# Reading a nanobody interface on a DUF4240 protein

The target was a DUF4240 domain-containing protein from Pseudomonadota, and the sequence used may cover just one domain. Its site combined a strand edge, the face of a helix and a neighbouring patch of charged side chains.

Target sequence: MAWTVFEYLYRDADNHKAFGKVALEGVGADADWSAALKKLDEELYFVAEQVGLPPLYDRLYRWSENAPTDSDHYWHEFIAISVLDESILPTDISPVGTTEAFLDRLMGVGSWNIRPS

Starting nanobody: EVQLLESGGGEVQPGGSLRLSCAASGFTTIYVYMSWYRQAPGKQREWVSIISPFGSTKYAESVKGRFTISRDNAKNTLYLQMSSLRAEDTAVYYCARIPGGFIPATDLDDVDYWGQGTLVTVKP

The predicted pose of the binder on its target:
Amino acid sequence: MAWTVFEYLYRDADNHKAFGKVALEGVGADADWSAALKKLDEELYFVAEQVGLPPLYDRLYRWSENAPTDSDHYWHEFIAISVLDESILPTDISPVGTTEAFLDRLMGVGSWNIRPS
Amino acid sequence: EVQLLESGGGEVQPGGSLRLSCAASGFTTIYVYMSWYRQAPGKQREWVSIISPFGSTKYAESVKGRFTISRDNAKNTLYLQMSSLRAEDTAVYYCARIPGGFIPATDLDDVDYWGQGTLVTVKP
Repeated sequence: MAWTVFEYLYRDADNHKAFGKVALEGVGADADWSAALKKLDEELYFVAEQVGLPPLYDRLYRWSENAPTDSDHYWHEFIAISVLDESILPTDISPVGTTEAFLDRLMGVGSWNIRPS
Repeated sequence: EVQLLESGGGEVQPGGSLRLSCAASGFTTIYVYMSWYRQAPGKQREWVSIISPFGSTKYAESVKGRFTISRDNAKNTLYLQMSSLRAEDTAVYYCARIPGGFIPATDLDDVDYWGQGTLVTVKP
């Protein structure tokens, strides 16, 4: 069994950062990844909820006691995609479904909702 | 764990050329932003070049037209081809994995992983 590790981050208006790693079951084909990643805004930005990933901004609230301001955005930033050949997932990486399901969700995004309601 | 190892540094005459390599190990990383930085003696570390997962490249103004960043995904290796070298290019060159894409003014604290560096000396 192989895992795909997807790494991403959220940075607030003051450049405080939260980092996330999730595991997707299976390994996608390079062509499917290349097509899906072109959906990212400016090759980088996405809204985590719209692709089924846990949003990271809640981690920053607990750190600072402040809610996001009206000027804060919901953009998350892509960092890396790696293949892990191990069958045992490290404890700091949460499984979130299959690579195929993730690619389908990302390819299905029509527009990014930067102010989710 | 990701590890980055630079090589290819050395001494060169003005106008000469060098090719730096950065071998990555750890996870097999297939899509990531990679960058080169450099630090001259007594100066702050500065951004040199970045390559996107899609092959798009950007360069600091001081190296445009002389330096070329590239990568070989099959070898998990990043390259910096340096030509028309000048004395002011003397520095330790660092390979870096960087979140945040094409932001050349990104805080150095944003870099995920640094290599150990390779020294390039352009003789006067």

Residues are numbered sequentially along each chain, without an antibody scheme. In the starting model, the binder's CDR1 loop paired with the target strand at Ile81 and Val83, CDR2 lay against target Leu37, Glu43 and Phe78, and CDR3 reached target Glu7, Arg11 and Lys17.

Nothing was measured in a lab: every structure and every outcome came from a computer prediction. Each trial mutated the best binder so far, called the baseline, and was compared with it.

## CDR3 and its surroundings

In the first trial, the binder bearing Phe102→Arg was predicted to underperform the baseline. Phe102 had only grazed target Glu43, and the arginine variant could not be placed reliably. So slight a contact did not explain the loss. Phe102 stayed.

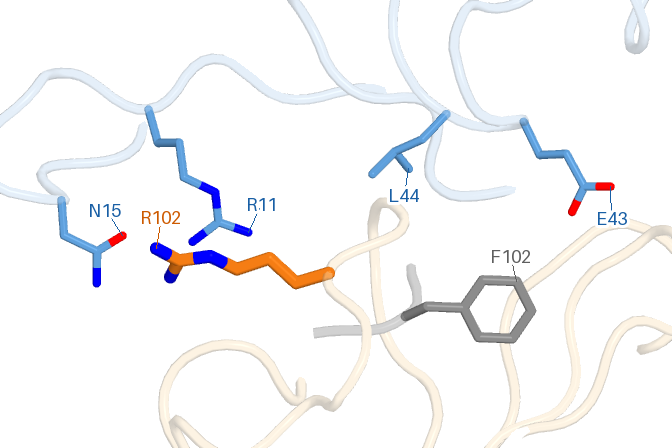
Phe102→Arg laid onto the earlier pose, with the old side chain gray, the new one orange, and target Arg11, Asn15, Glu43 and Leu44 blue. Here and below, any dashes link polar atoms that lie close in one sampled model; the text goes by what most predictions agree on, which may be fewer bonds.

Pro104→Arg made predicted binding stronger and was carried forward. Proline had no consistent partner, whereas arginine rested against target Arg11, despite their shared positive charge. Binder Tyr31 gained a hydrogen bond to target Asp30, while binder residues 28 to 30 lost theirs to the target strand. Arginines can stack their flat ends together, which may have helped, but these mixed changes offered no clear explanation.

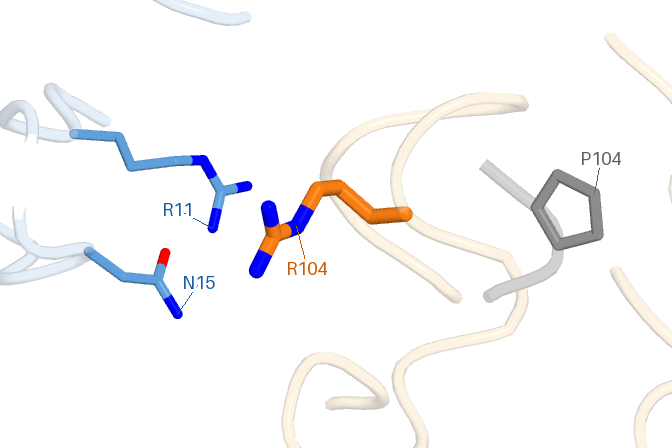
Pro104→Arg beside target Arg11 and Asn15, with the old binder laid onto the new pose.

The computed effect of Tyr31→His + Gly100→Val on affinity was severely detrimental, and both were dropped. Tyr31, in CDR1, had hydrogen-bonded to target Asp30 and nestled among Trp33, Leu37, Phe78 and Ile81. Gly100 had only brushed target Arg11, Leu44 and Glu77. No dependable pose emerged for the variant. Histidine may have filled the hydrophobic patch poorly, or valine may have strained the loop, but the trial could not separate them.

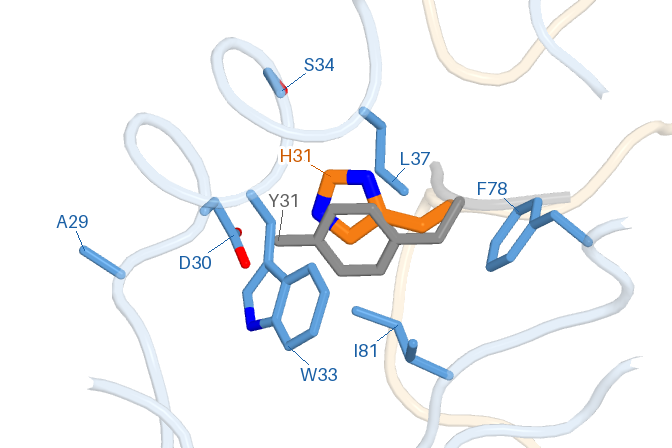
Tyr31→His among target Asp30, Trp33, Leu37, Phe78 and Ile81.

In the Ile103→Arg variant, modelled recognition of the target improved, making it the new baseline. Isoleucine had made only glancing contact with target Glu42 and Tyr45, while arginine formed a salt bridge with Glu42. A positive side chain probably suited this acidic spot better than a hydrocarbon one.

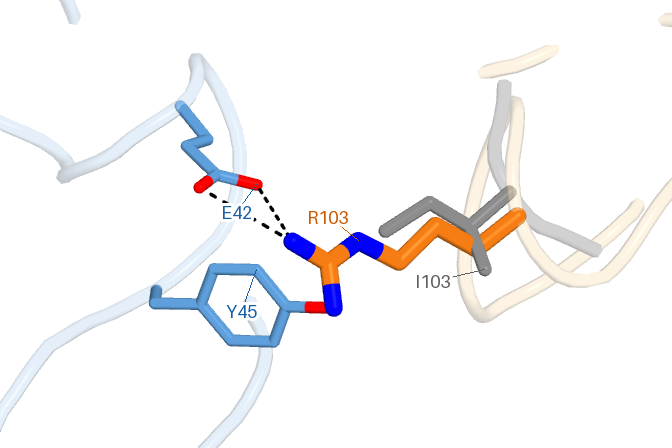
Ile103→Arg beside target Glu42 and Tyr45.

The binder carrying Phe102→His fell short of the baseline in the prediction and was set aside. The faint contact with target Glu43 disappeared, and histidine found no lasting partner. With arginine also faring worse here, phenylalanine may have supported the loop's own shape, although the contacts could not establish that.

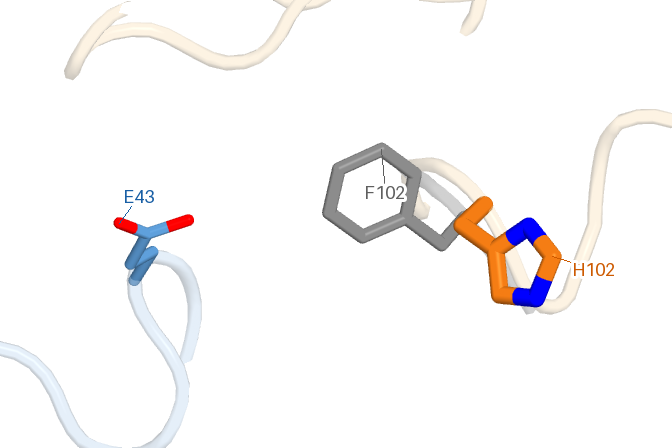
Phe102→His near target Glu43.

## The salt bridges at either end of CDR3

Arg97→Phe made little difference to predicted binding, so the baseline kept arginine. The salt bridge to target Glu7 vanished, and phenylalanine made no stable contact in its place. Elsewhere, binder Tyr33 and Pro53 settled against target Phe78 as binder Tyr31 let go of it. Either the bridge contributed little or the rearrangement compensated.

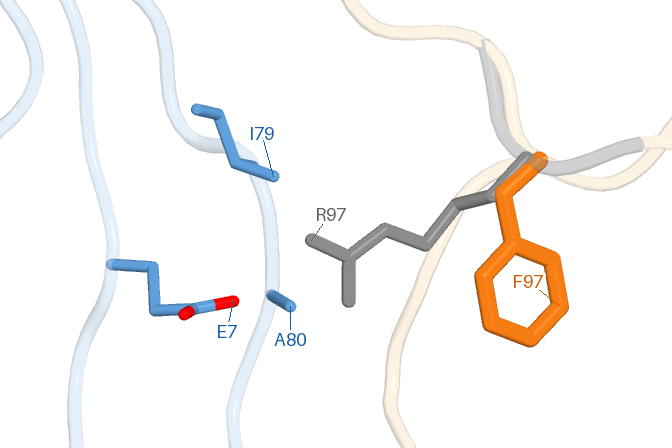
Arg97→Phe with target Glu7, Ile79 and Ala80.

For Asp110→Leu, the expected effect on affinity was a large loss, and aspartate stayed. It had formed salt bridges with target Arg11 and Lys17 and a hydrogen bond with target Asn15. Leucine still touched both basic residues but could not balance their charge. CDR1 gained backbone hydrogen bonds to the target strand, apparently too little to replace the carboxylate.

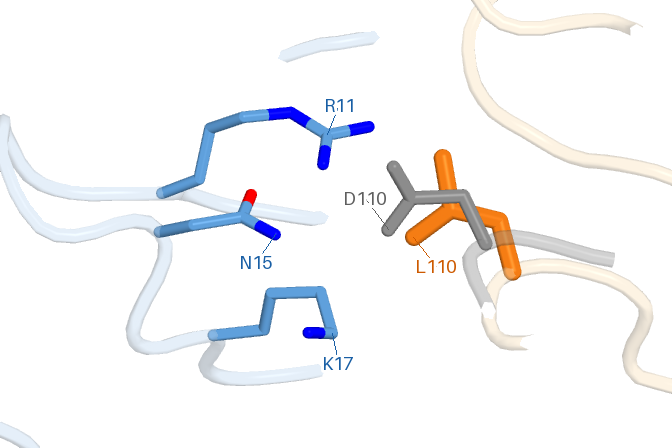
Asp110→Leu facing target Arg11, Asn15 and Lys17.

## The centre of the site and the helix face

With Tyr33→His, computed recognition roughly equalled that of the baseline, which was kept. Tyrosine had hydrogen-bonded to the backbone of target Glu43 and leaned on Leu44, whereas histidine simply lay against both. New hydrogen bonds, from the binder's Phe54 backbone to target Glu43 and from binder Arg103 to target Tyr45, may have offset the lost one.

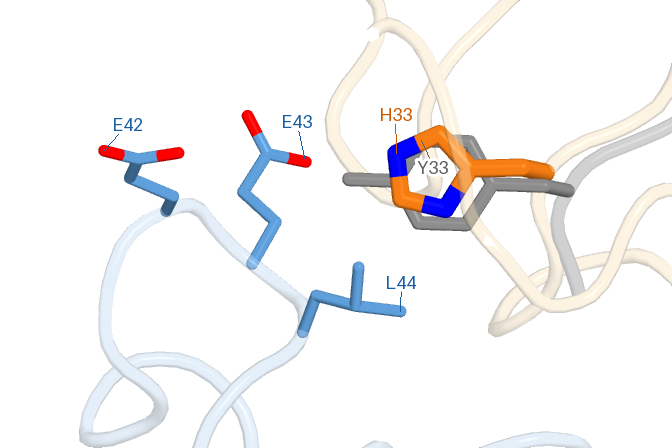
Tyr33→His beside target Glu42, Glu43 and Leu44.

The binder bearing Val32→Tyr was predicted to perform far below the baseline and was discarded. Valine had sat against target Ala80, and the variant had no trustworthy bound arrangement. There was probably too little room for a large ring so close to the strand.

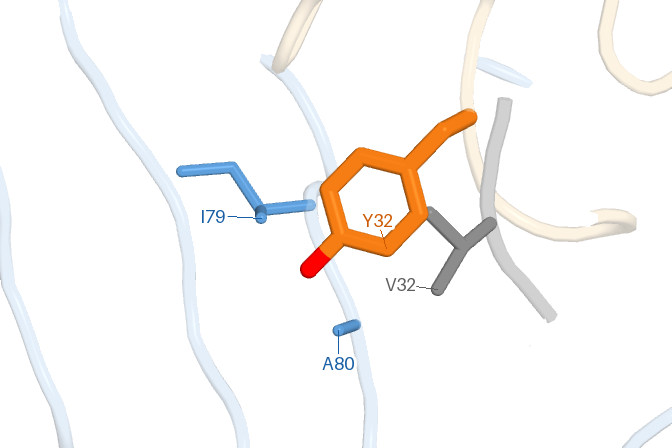
Val32→Tyr next to target Ile79 and Ala80.

Phe54→Asp + Arg104→Glu made modelled binding much weaker, and neither was kept. Phe54 had covered target Leu37, Lys38 and Glu43, while Arg104 had lain against target Arg11. The variant's position was too uncertain to read new contacts. Aspartate would trade hydrophobic packing for a negative charge near Glu43, a plausible penalty. Glutamate might in principle attract Arg11, but its own effect was not isolated.

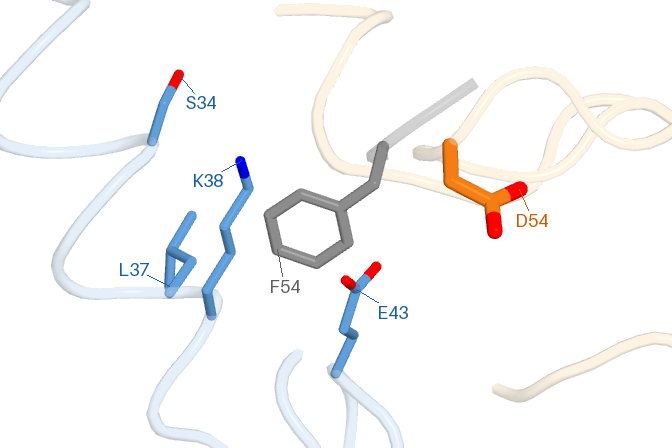
Phe54→Asp with target Ser34, Leu37, Lys38 and Glu43.

The predicted effect of Pro99→Glu on affinity was strongly detrimental, so proline remained. It had rested on target Ile79. Glutamate instead touched target Leu9 and Phe19 and formed a salt bridge with Lys17, while target Asn15 switched its hydrogen bond from binder Asp110 to Arg104. The new bridge apparently could not repay the loss of proline's rigidity or its nonpolar fit.

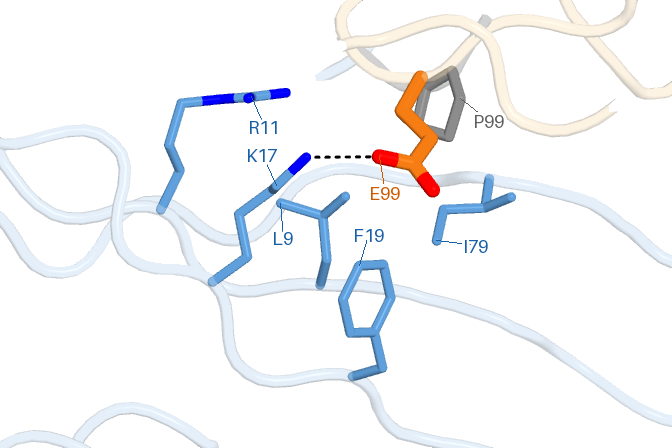
Pro99→Glu among target Leu9, Arg11, Lys17, Phe19 and Ile79.

In the Tyr31→Phe + Phe54→Leu variant, predicted recognition improved, and both mutations entered the baseline. Phe31 gave up the hydrogen bond to target Asp30 but kept the hydrophobic contacts and also pressed against Asp30 and Ser34. Leu54 lost contact with target Leu37, retained Lys38 and Glu43, and hydrogen-bonded to Glu43 through its backbone. Binder Tyr33 shifted its hydrogen bond to the backbone of target Glu42. Both replacements were nonpolar, which probably suited the helix face, though neither could be credited alone.

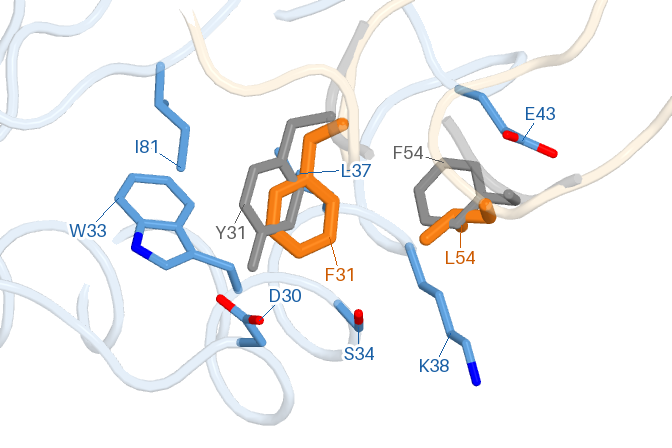
Tyr31→Phe + Phe54→Leu against target Asp30, Trp33, Ser34, Leu37, Lys38, Glu43 and Ile81.

## The acidic loop and the strand edge

The binder with Ser52→Thr performed about like the baseline in the prediction, and serine stayed. Both side chains hydrogen-bonded to target Glu43, so the shared hydroxyl probably made them interchangeable. Binder Leu54 also picked up contact with target Leu37, without evident benefit.

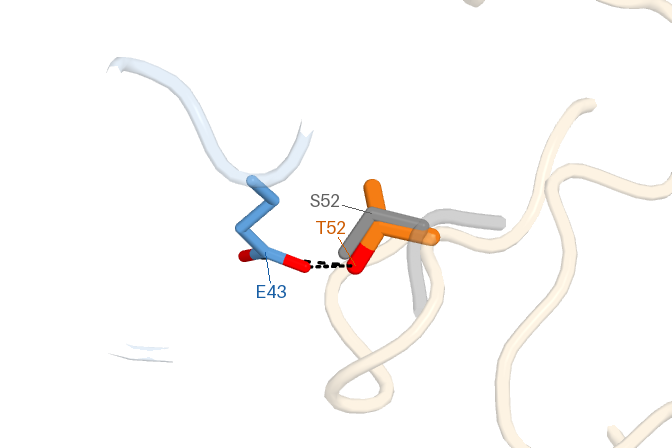
Ser52→Thr beside target Glu43.

Thr28→Leu left computed binding essentially unchanged and was not adopted. The backbone hydrogen bond to target Ile81 persisted, and leucine added side-chain contact with the same residue. This position seemed to work mainly through its backbone.

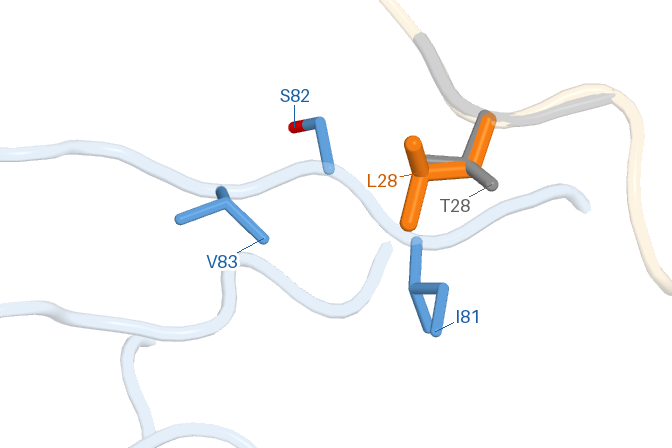
Thr28→Leu along target Ile81, Ser82 and Val83.

For Arg103→Lys, no appreciable effect on affinity was expected, and arginine was retained. Lysine only skimmed target Glu42 and Tyr45, losing the salt bridge, and binder Leu54 lost its backbone bond to target Glu43. Together with the isoleucine comparison, this suggested that nearby positive charge mattered more than one precise bridge.

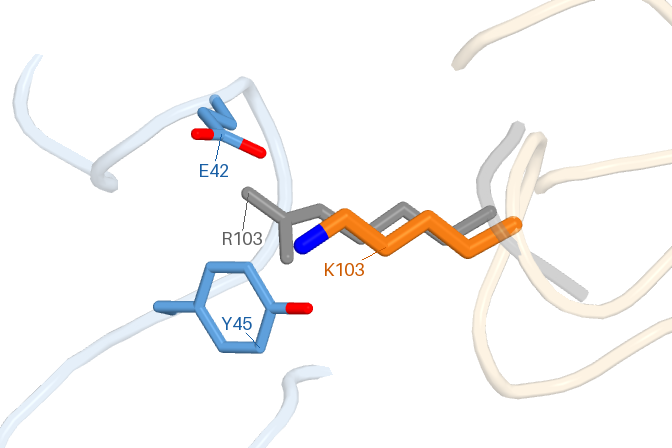
Arg103→Lys near target Glu42 and Tyr45.

In the Tyr33→Asn variant, modelled recognition was better than the baseline's, and the mutation was kept. Tyrosine had bonded to the backbone of target Glu42 and lain against Glu43 and Leu44, whereas asparagine scarcely reached target Ile79. Binder Ser52 also lost its bond to Glu43. Along the strand, however, binder Thr28 moved its backbone pairing from target Ile81 to Val83, binder Ile30 paired with Ile81, and binder Thr29 bonded to target Ser82. Removing the ring, which histidine had not done, may have let CDR1 settle along the strand.

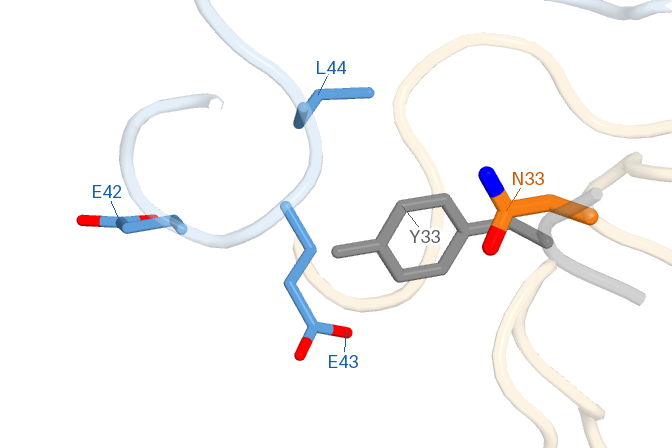
Tyr33→Asn with target Glu42, Glu43 and Leu44.

## The whole interface

The best design combined Tyr31→Phe + Tyr33→Asn + Phe54→Leu + Ile103→Arg + Pro104→Arg. It ranked far above the start, with a confidently predicted interface.

Final sequence: EVQLLESGGGEVQPGGSLRLSCAASGFTTIFVNMSWYRQAPGKQREWVSIISPLGSTKYAESVKGRFTISRDNAKNTLYLQMSSLRAEDTAVYYCARIPGGFRRATDLDDVDYWGQGTLVTVKP

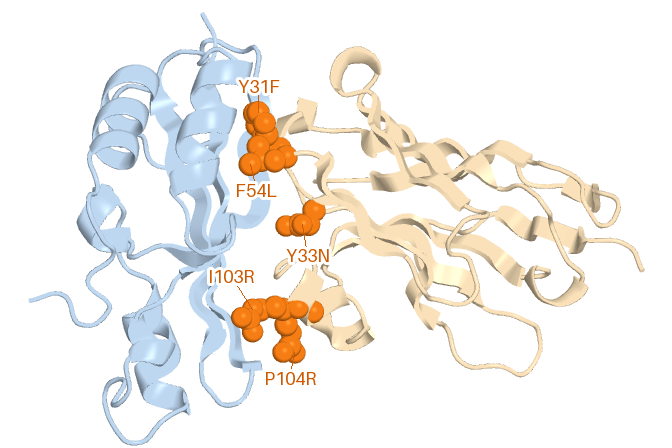
The final complex, with the target pale blue, the binder pale orange and side chains that differ from the start as orange spheres.

The predictions favored a binder whose CDR1 backbone paired with target Ile81 and Val83, supported by nonpolar side chains: an aromatic ring at 31 against the helix, compact valine at 32, leucine at 54 (tested only alongside Phe31) and proline at 99. Small asparagine was preferred at 33. In CDR3, they favored aspartate at 110 facing target Arg11 and Lys17, a positive residue at 103 near target Glu42, arginine at 104 and phenylalanine at 102. Binder positions 28, 52 and 97 tolerated the replacements tried.

The same predictions argued against bulk at 32, glutamate at 99, arginine or histidine at 102, and a hydrophobic replacement at 110. Histidine at 31, valine at 100 and acidic residues at 54 or 104 were also suspect, although each was tested only as half of a pair.